Design review of a minibinder against the copper chaperone PCu(A)C

The binder covers a stretch of β-sheet on the Sphingomonas copper chaperone PCu(A)C, a surface dotted with methionine, histidine and threonine side chains and bordered by polar loops. The starting design is a 93-residue minibinder that lays its fourth strand along a target strand and sets helices and loops against the surface nearby. The structures are models, and every effect on binding described here is calculated from them, with nothing measured.

Target sequence: MRYLANLLPLLMITGCGSPAAPEVMVTEVWARAVAPGQTTGAVYMTIANKGDDGDRLLAAKASVAPSAMLHRSTTTNGIVSMEMVKSLDIPAHGKAVLAPGGTHLMMTGLTVPLSPGDRFFVDFTFERSGHQTASGKVAVAGAR

Starting binder sequence: MKLTLEIYKRHDREDGKYEFEVNYTFVDDDGEVDEDVLELDEDELARVLSSGAFNDHFDLILNAAVEDDPDELVARFTFEGEEAELILRALRR

The predicted pose of the binder on its target:
């Protein structure tokens, strides 16, 4: 008696799955120059996420300022508004862009000027990815 | 702590120079309210508001259309925590 095995190859998609996780990277960190006597500044950046899960930026600290907070600017009916943002979503397979006229990291309480070419550091706290540090550069006046 | 700034641009009745009213409301952690109205010219406003993220909006504030009475609100900024106190100190300088 012949044994007929129906050998459908069990194509094991081995879902030896790594759990879905974010994979964030902060790039293009820059700030506007800050003249003597000015006490506020802005930091801009791109935060990419190549991971299969979203993440959130909860906090940031800039090496040159006692306070740094996320803000979003909007213009509605000719009125400019700027408000604190408690967290910033970084979508899976996506990015968040902090750019002039939109979302930015606002530094306050600056006591020294920031000159073009100066370097600084930003420490980030992400909900899933934890702590990261990125270096930034002070842009030339009028540059982006 | 919470600070709200409301900026009203006035068409200057003299020689095209703009004046601003900056109304601030500061609420401390005990809920006590400190309010005032500051009259600032373009240079005074620039000293407080011309850096950082404000820089992108400062030209919009200066160039906002102003009709006759009443004064037109052109900006509203809100700050919280230590940031609020730091901005208030800069305004009072």
């Amino acid at each position: 008696m012949r044994y007929l095995a129906n050998l459908l190859p069990l194509l094991m998609i081995t879902g030896c799955g790594s759990p879905a996780a974010p994979e964030v990277m902060v790039t293009e960190v820059w700030a506007r120059a800050v003249a003597p006597g000015q006490t506020t500044g802005a930091v801009y950046m791109t935060i990419a996420n190549k991971g299969d899960d979203g993440d959130r930026l909860l906090a940031a600290k800039a090496s040159v300022a006692p306070s740094a907070m996320l803000h979003r600017s909007t213009t509605t009916n000719g009125i400019v508004s700027m408000e604190m943002v408690k967290s910033l979503d970084i979508p899976a397979h996506g990015k968040a862009v902090l750019a002039p006229g939109g979302t930015h990291l606002m530094m306050t309480g600056l006591t020294v000027p920031l000159s073009p070419g100066d370097r600084f550091f930003v420490d980030f706290t992400f909900e899933r990815s934890g702590h990261q540090t990125a270096s930034g550069k002070v842009a030339v006046a009028g540059a982006r | 702590m919470k600070l709200t700034l409301e900026i009203y641009k006035r068409h200057d009745r003299e020689d095209g120079k703009y004046e601003f009213e900056v109304n601030y409301t500061f609420v401390d952690d005990d809920g006590e309210v400190d309010e005032d109205v500051l009259e600032l010219d373009e240079d005074e406003l620039a000293r407080v508001l011309s850096s950082g993220a404000f820089n992108d909006h400062f030209d919009l504030i200066l160039n906002a259309a102003v009709e006759d009475d009443p004064d037109e609100l052109v900006a509203r900024f809100t700050f919280e925590g230590e940031e609020a106190e730091l901005i208030l100190r800069a305004l009072r300088r």

Each mutant is compared with the parent sequence, meaning the best design up to that point. All changes are in the binder, and target residues are identified as such.

Mutant 1. Ser51→Glu with His57→Ala is a far poorer predicted binder. In the parent, loop residue Ser51 rests against target Gln38 and hydrogen-bonds to target Thr40, while His57, in helix 2, bonds to target Ser73 and lies against target Val80. The mutant cannot be placed reliably, so its contacts are unknown. Alanine may be too small for position 57, but the added negative charge could also be responsible.

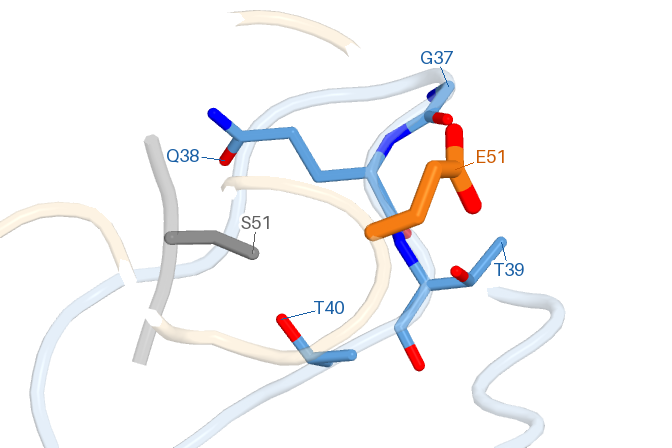
Ser51→Glu overlaid on the parent's pose near target Gln38 and Thr40, with the old side chain gray, the new one orange and target residues blue. The close-ups each come from a single predicted structure, whose polar contacts are dashed; the description keeps to bonds found in a majority of the models.

Mutant 2. Asp56→Val, Leu60→Ile and Val74→Phe together are expected to hurt badly. Asp56, in helix 2, forms a salt bridge with target Arg32 and hydrogen bonds to target Tyr44 and the Gly101 backbone, none of which a valine side chain can supply. Leu60 covers target Val80, and Val74, in strand 4, pairs with that residue's backbone. No dependable complex emerges to show which change matters most.

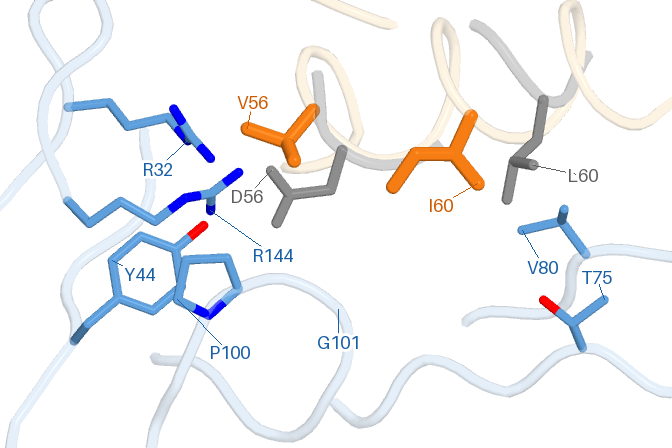
Asp56→Val and Leu60→Ile overlaid on the parent's pose, with target Arg32, Tyr44 and Val80.

Mutant 3. With Asp56→Glu, Leu73→Phe and Arg76→Ala, predicted affinity falls steeply, and the binder's position becomes uncertain. Glutamate keeps the charge at 56 but may overreach the aspartate's partners. Loop residue Leu73 leans on target Ile79, where a ring may fit less well. Arg76 pairs through its backbone with target Val80 and Met82; alanine could do the same, but favors strands less.

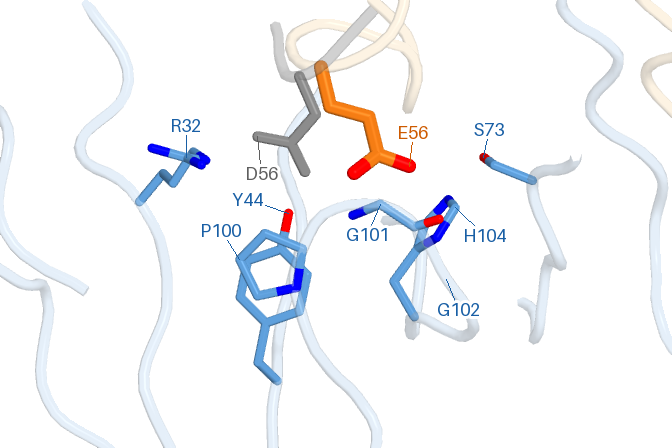
Asp56→Glu overlaid on the parent's pose, among target Arg32, Tyr44 and Gly101.

Mutant 4. Ser51→Lys with His57→Val is favored by the calculation. Lys51 gives up the serine's bond to target Thr40 and only grazes target Gln38. Val57 drops the histidine's bond to target Ser73 but nestles against target Val80 and Met82, while binder Phe79 loses touch with that methionine. A branched hydrocarbon plausibly suits this greasy patch, though the lysine's share is unknown. This mutant becomes the parent sequence.

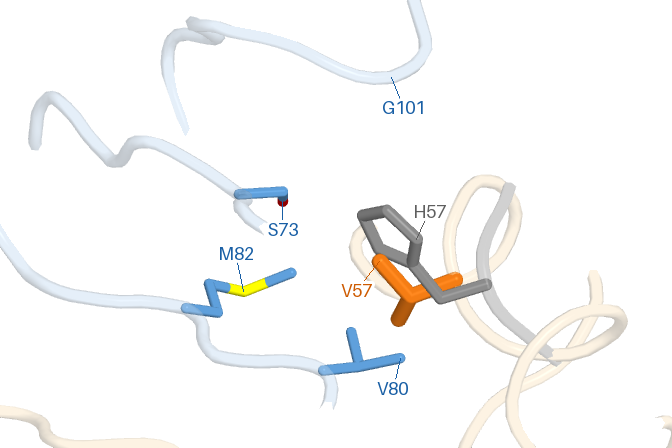
His57→Val beside target Ser73, Val80 and Met82.

Mutant 5. Glu83→Ala with Arg93→Gln leaves predicted affinity about level. Glu83, in helix 3, lies against target Met69, His71 and Thr108 and hydrogen-bonds to the histidine, whereas alanine only brushes target Met106 and Thr108. The terminal residue loses its faint contact with target Gly37 and Thr39. The glutamate's bond therefore looks dispensable. The parent is kept.

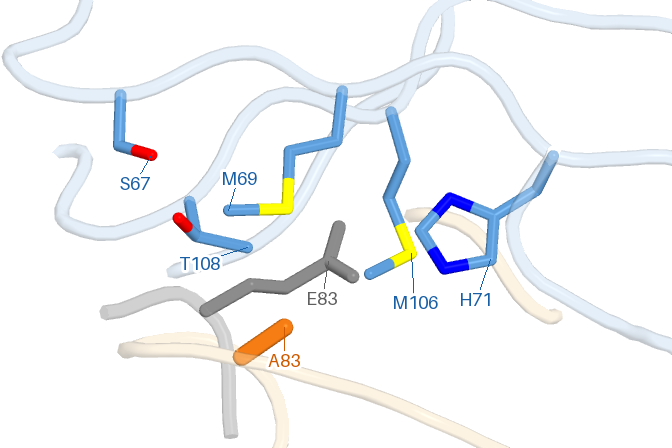
Glu83→Ala facing target Met69, His71 and Thr108.

Mutant 6. The calculation strongly disfavors Ala75→His with Arg76→Lys. Both sit in strand 4, where Ala75 fits against target Val80 and Arg76 makes backbone bonds to the target strand. There is no trustworthy model of the new complex. Since lysine preserves both charge and backbone, crowding by the histidine ring is the likelier explanation.

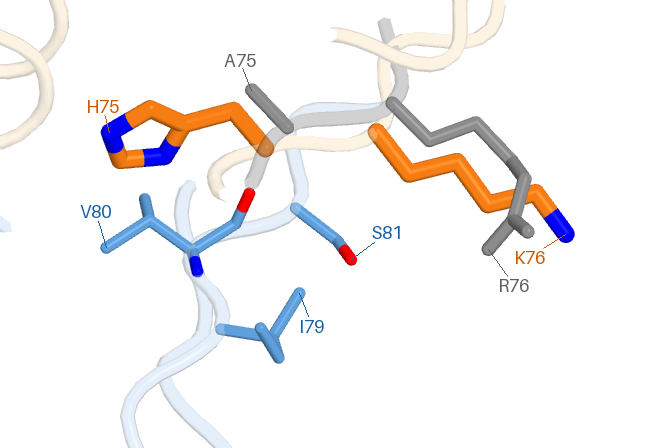
Ala75→His and Arg76→Lys along target Ile79, Val80 and Ser81.

Mutant 7. Ala53→Met with Leu73→Gly is expected to hurt. Loop residue Ala53 touches target Thr40, Gly41 and Met106. Methionine reaches farther, to target Ala42, Met82 and His104, but loses the backbone bond to target Thr40. Gly73 abandons target Ile79, and binder Asp56 parts from target Pro100 and Gly101. These losses apparently outweigh both the extra packing and new backbone bonds from binder Arg47 and Val48.

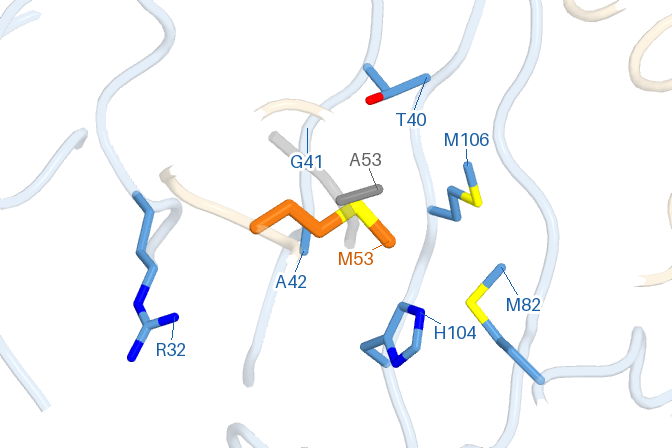
Ala53→Met among target Thr40, Gly41, Ala42, Met82, His104 and Met106.

Mutant 8. Predicted affinity falls sharply for Phe54→His with Phe77→Asp, and no convincing binding mode remains. Loop residue Phe54 sits on target Met82 and Met106, and Phe77, in strand 4, spans target Val80 to Met82. Aromatic rings pack well against methionine, so putting polar groups in their place probably strips the interface of its hydrophobic center.

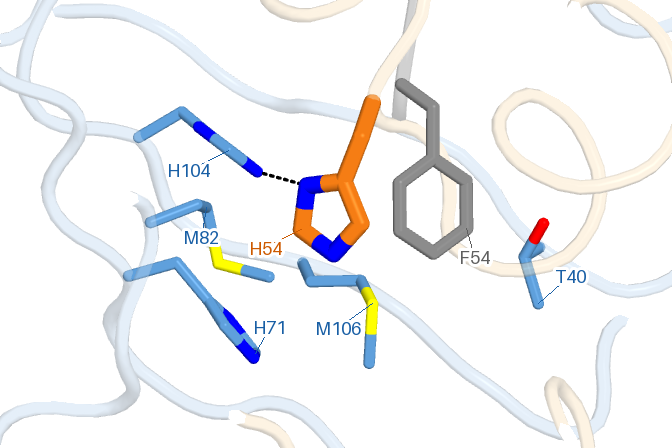
Phe54→His overlaid on the parent's pose near target Met82, His104 and Met106.

Mutant 9. Glu19→Asp, Asn55→Leu and Ala75→Gly give a much poorer predicted binder, whose placement is unreliable. Glu19, in strand 2, has no lasting contact with the target. Asn55, in helix 2, lies against target Arg32, a charged neighbor ill suited to leucine. Glycine at 75 removes the methyl group facing target Val80 and may also loosen the pairing strand.

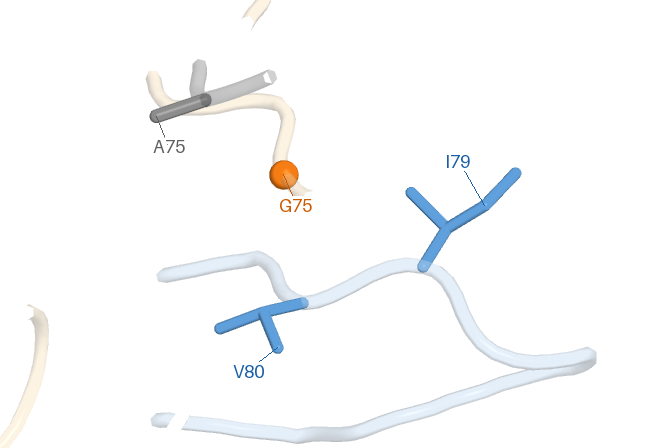
Ala75→Gly overlaid on the parent's pose beside target Ile79 and Val80.

Mutant 10. Ala75→Leu, Phe79→Tyr and Glu83→Tyr are heavily disfavored by the calculation. Each adds bulk at an existing contact: Ala75 meets target Val80, Phe79 in strand 4 meets target His71 and Met106, and Glu83 meets target Met69, His71 and Thr108. Overcrowding is a reasonable guess, but the modelled complex is too uncertain to confirm it.

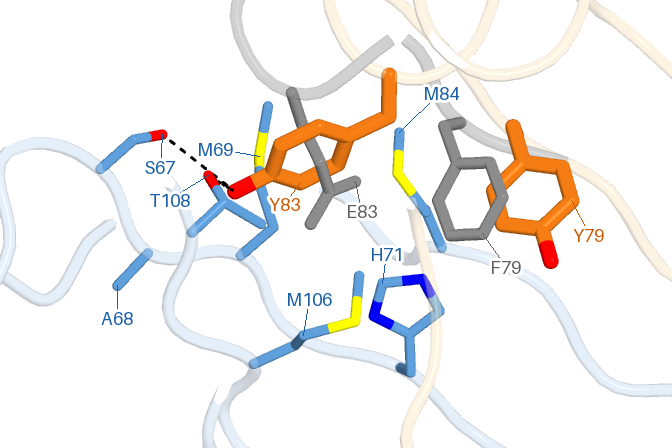
Phe79→Tyr and Glu83→Tyr overlaid on the parent's pose, with target Met69, His71, Met106 and Thr108.

Mutant 11. Val57→Ala, Glu83→Ala and Ile87→Val make a poorer predicted binder. Ala57 loses target Met82 and scarcely reaches target Val80. In helix 3, Ala83 and Val87 both still touch target Thr108, though the bond to target His71 is gone. Because Ala83 is tolerated in mutant 5, the thinner packing at 57, and perhaps at 87, is the more likely cost.

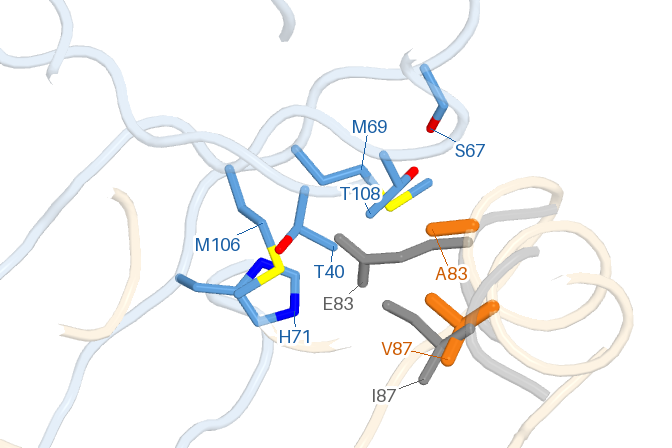
Glu83→Ala and Ile87→Val near target His71, Met106 and Thr108.

Mutant 12. Predicted affinity rises with Asn55→Glu and Ala90→Glu. Glu55 makes less contact with target Arg32 than the asparagine does, although their opposite charges may still attract. Glu90, in helix 3, settles against target Thr39, which alanine hardly reaches. Binder Arg47 and Val48, in helix 1, also gain backbone bonds to target Thr39 and Thr40, so a better seat on this edge of the site may explain the gain. Both changes enter the parent sequence.

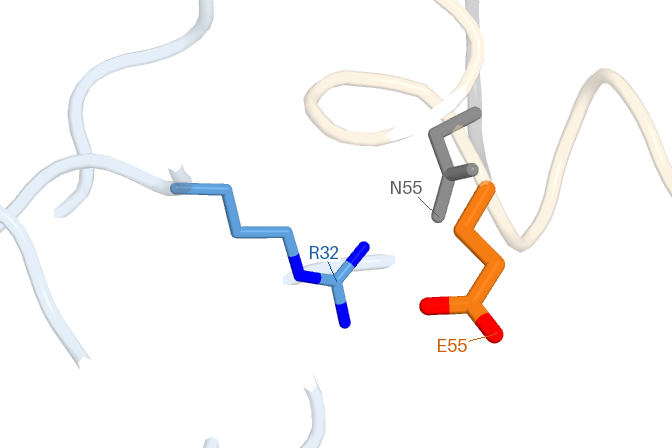
Asn55→Glu next to target Arg32.

Mutant 13. Ile61→Val, Leu73→Val and Glu83→Ala are expected to help. Val61, in helix 2, withdraws from target Val80, while Val73 keeps its hold on target Ile79. Ala83 retains only target Thr108, and target His71 now bonds to the backbone of binder Thr78. Binder Asp56 loses its salt bridge to target Arg32. Smaller side chains may let the strand seat better, but the contacts explain the gain only partly. This becomes the parent sequence.

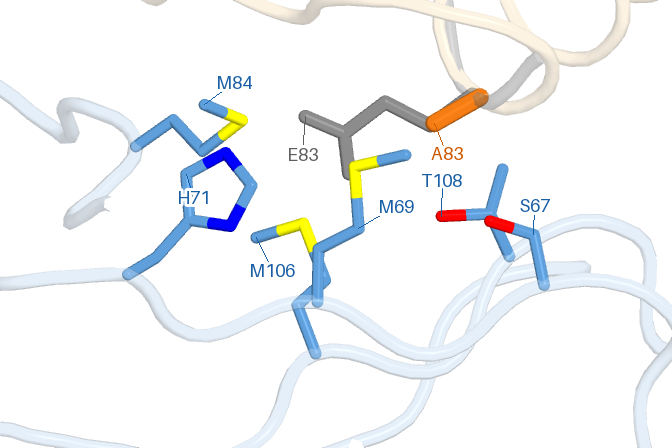
Glu83→Ala with target Met69, His71, Met106 and Thr108.

Mutant 14. Arg47→Ala, Glu82→Pro and Ala83→Glu are disfavored by the calculation. Ala47 loses the backbone bonds to target Thr39, and neighboring binder residues release target Gln38 and Thr40. Pro82 gives up only glancing contacts around target Pro66 and Met69, but could strain helix 3. Glu83 regains its bond to target His71, which evidently does not compensate.

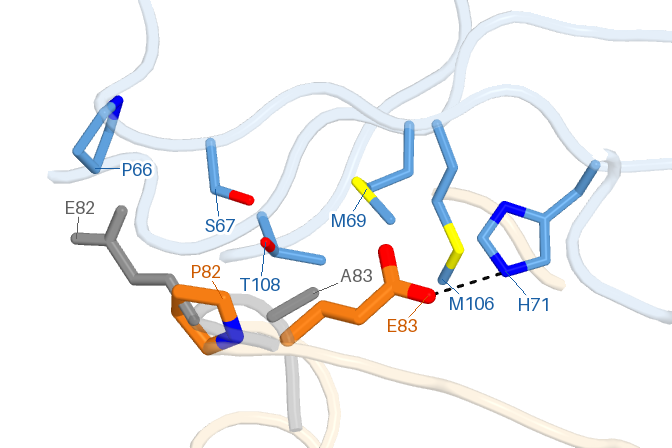
Glu82→Pro and Ala83→Glu opposite target Pro66, Met69, His71 and Thr108.

Mutant 15. Phe77→Asn with Ala83→Lys is expected to hurt severely, and yields no credible placement. Asparagine removes the ring covering target Met82, and lysine puts a long, charged chain where alanine meets target Thr108. The result echoes mutant 8, which also makes position 77 polar, though neither tests that change alone.

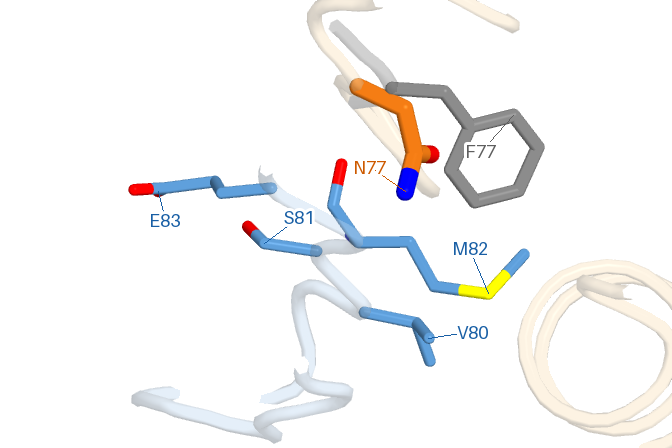
Phe77→Asn overlaid on the parent's pose beside target Val80, Ser81 and Met82.

Mutant 16. For Ala46→Ile, Arg47→Ala and Glu90→Asn, predicted affinity falls a long way. In helix 1, Ile46 loses the alanine's contact with target Gln38, and Ala47 again lets go of target Thr39. Binder Val48 and Ser50 lose backbone bonds to target Thr40, leaving Asn90's new hydrogen bond to target Thr39 a small return. Arg47 binds through its backbone, so its side chain may matter indirectly, by positioning this segment.

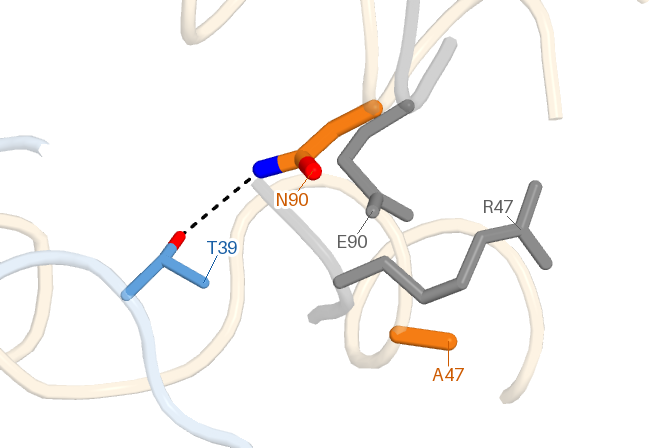
Arg47→Ala and Glu90→Asn near target Thr39, with the parent binder overlaid on the mutant's pose.

Mutant 17. Glu82→Phe with Ala83→Met is a far poorer predicted binder. In the parent, Glu82 only skims target Pro66, Ser67 and Met69, and Ala83 sits against target Thr108. Large hydrophobic groups might seem apt near a methionine, but they may displace helix 3 instead. The model is too uncertain to tell.

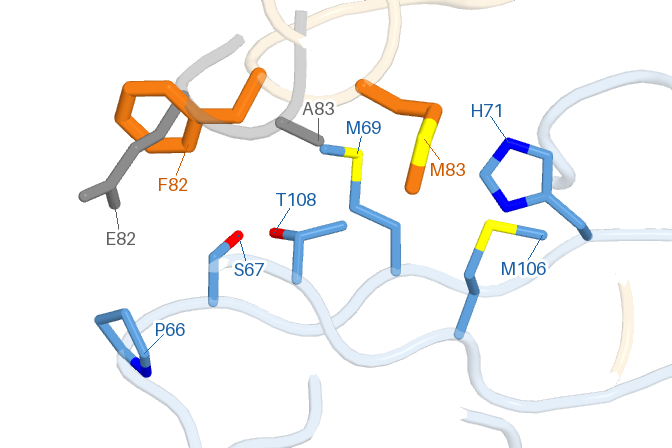
Glu82→Phe and Ala83→Met near target Pro66, Met69 and Thr108.

Mutant 18. The calculation strongly disfavors Lys51→Thr with Gly81→Asp. Thr51 lies against target Gln38 but lacks the backbone bond that Lys51 makes to it. Asp81, in the loop after strand 4, presses a charge against target Met69, which glycine scarcely touches. Binder Ala46 and Arg47 come away from target Gln38 and Thr39, and a restored salt bridge from binder Asp56 to target Arg32 appears not to make up for it.

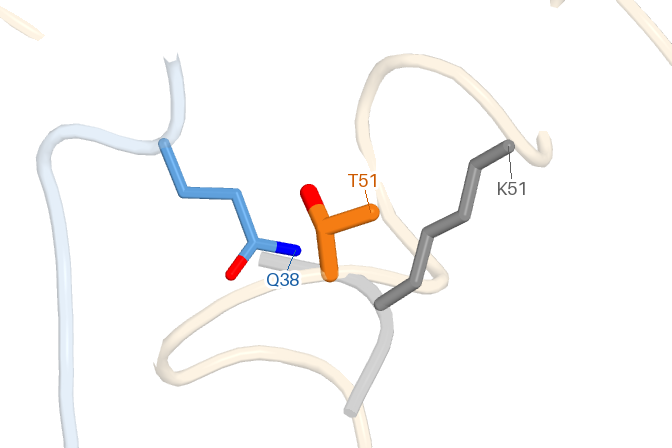
Lys51→Thr beside target Gln38.

The best design is mutant 13, a far better predicted binder than the start, with a confidently modelled interface. It carries Ser51→Lys, Asn55→Glu, His57→Val, Ile61→Val, Leu73→Val, Glu83→Ala and Ala90→Glu.

Final binder sequence: MKLTLEIYKRHDREDGKYEFEVNYTFVDDDGEVDEDVLELDEDELARVLSKGAFEDVFDLVLNAAVEDDPDEVVARFTFEGEAAELILRELRR

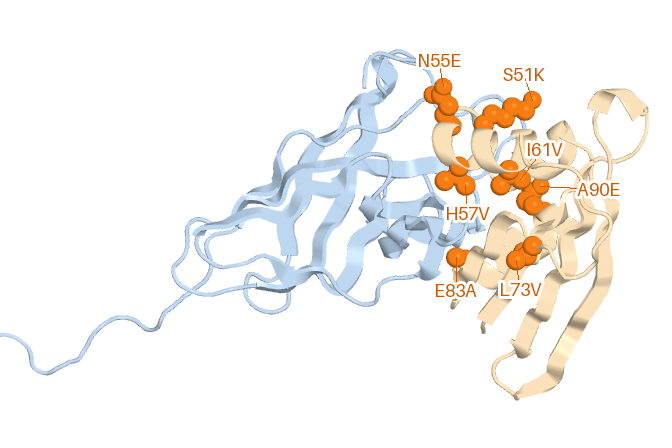
The whole final complex, with the target pale blue, the binder pale orange and side chains that differ from the start shown as orange spheres.

The predictions favor a binder that pairs strand 4, through the backbones of Val74, Arg76 and Thr78, with target Val80 and Met82, and surrounds that pairing with hydrophobic side chains. Phenylalanines at binder positions 54, 77 and 79 cover target Met82 and Met106. Binder Val57, Leu60 and Ala75 enclose target Val80, and binder Val73 meets target Ile79. In helix 3, Ala83, Leu86 and Ile87 gather around target Thr108. At the polar edge, the favored designs hold target Gln38, Thr39 and Thr40 largely through backbone bonds from binder residues 47 to 51, with Glu90 alongside.

The predictions argue against polar replacements for Phe54 and Phe77, larger or smaller residues at 75, alanine at 47 or 57, bulky groups at 82 and 83, and replacing Gly81 with aspartate. The salt bridge to target Arg32 and the side-chain bond to target His71 both appear expendable, although the mutants that replace binder Asp56 itself fare badly. Every mutant combines several changes, so these preferences are inferences, firmest where they recur.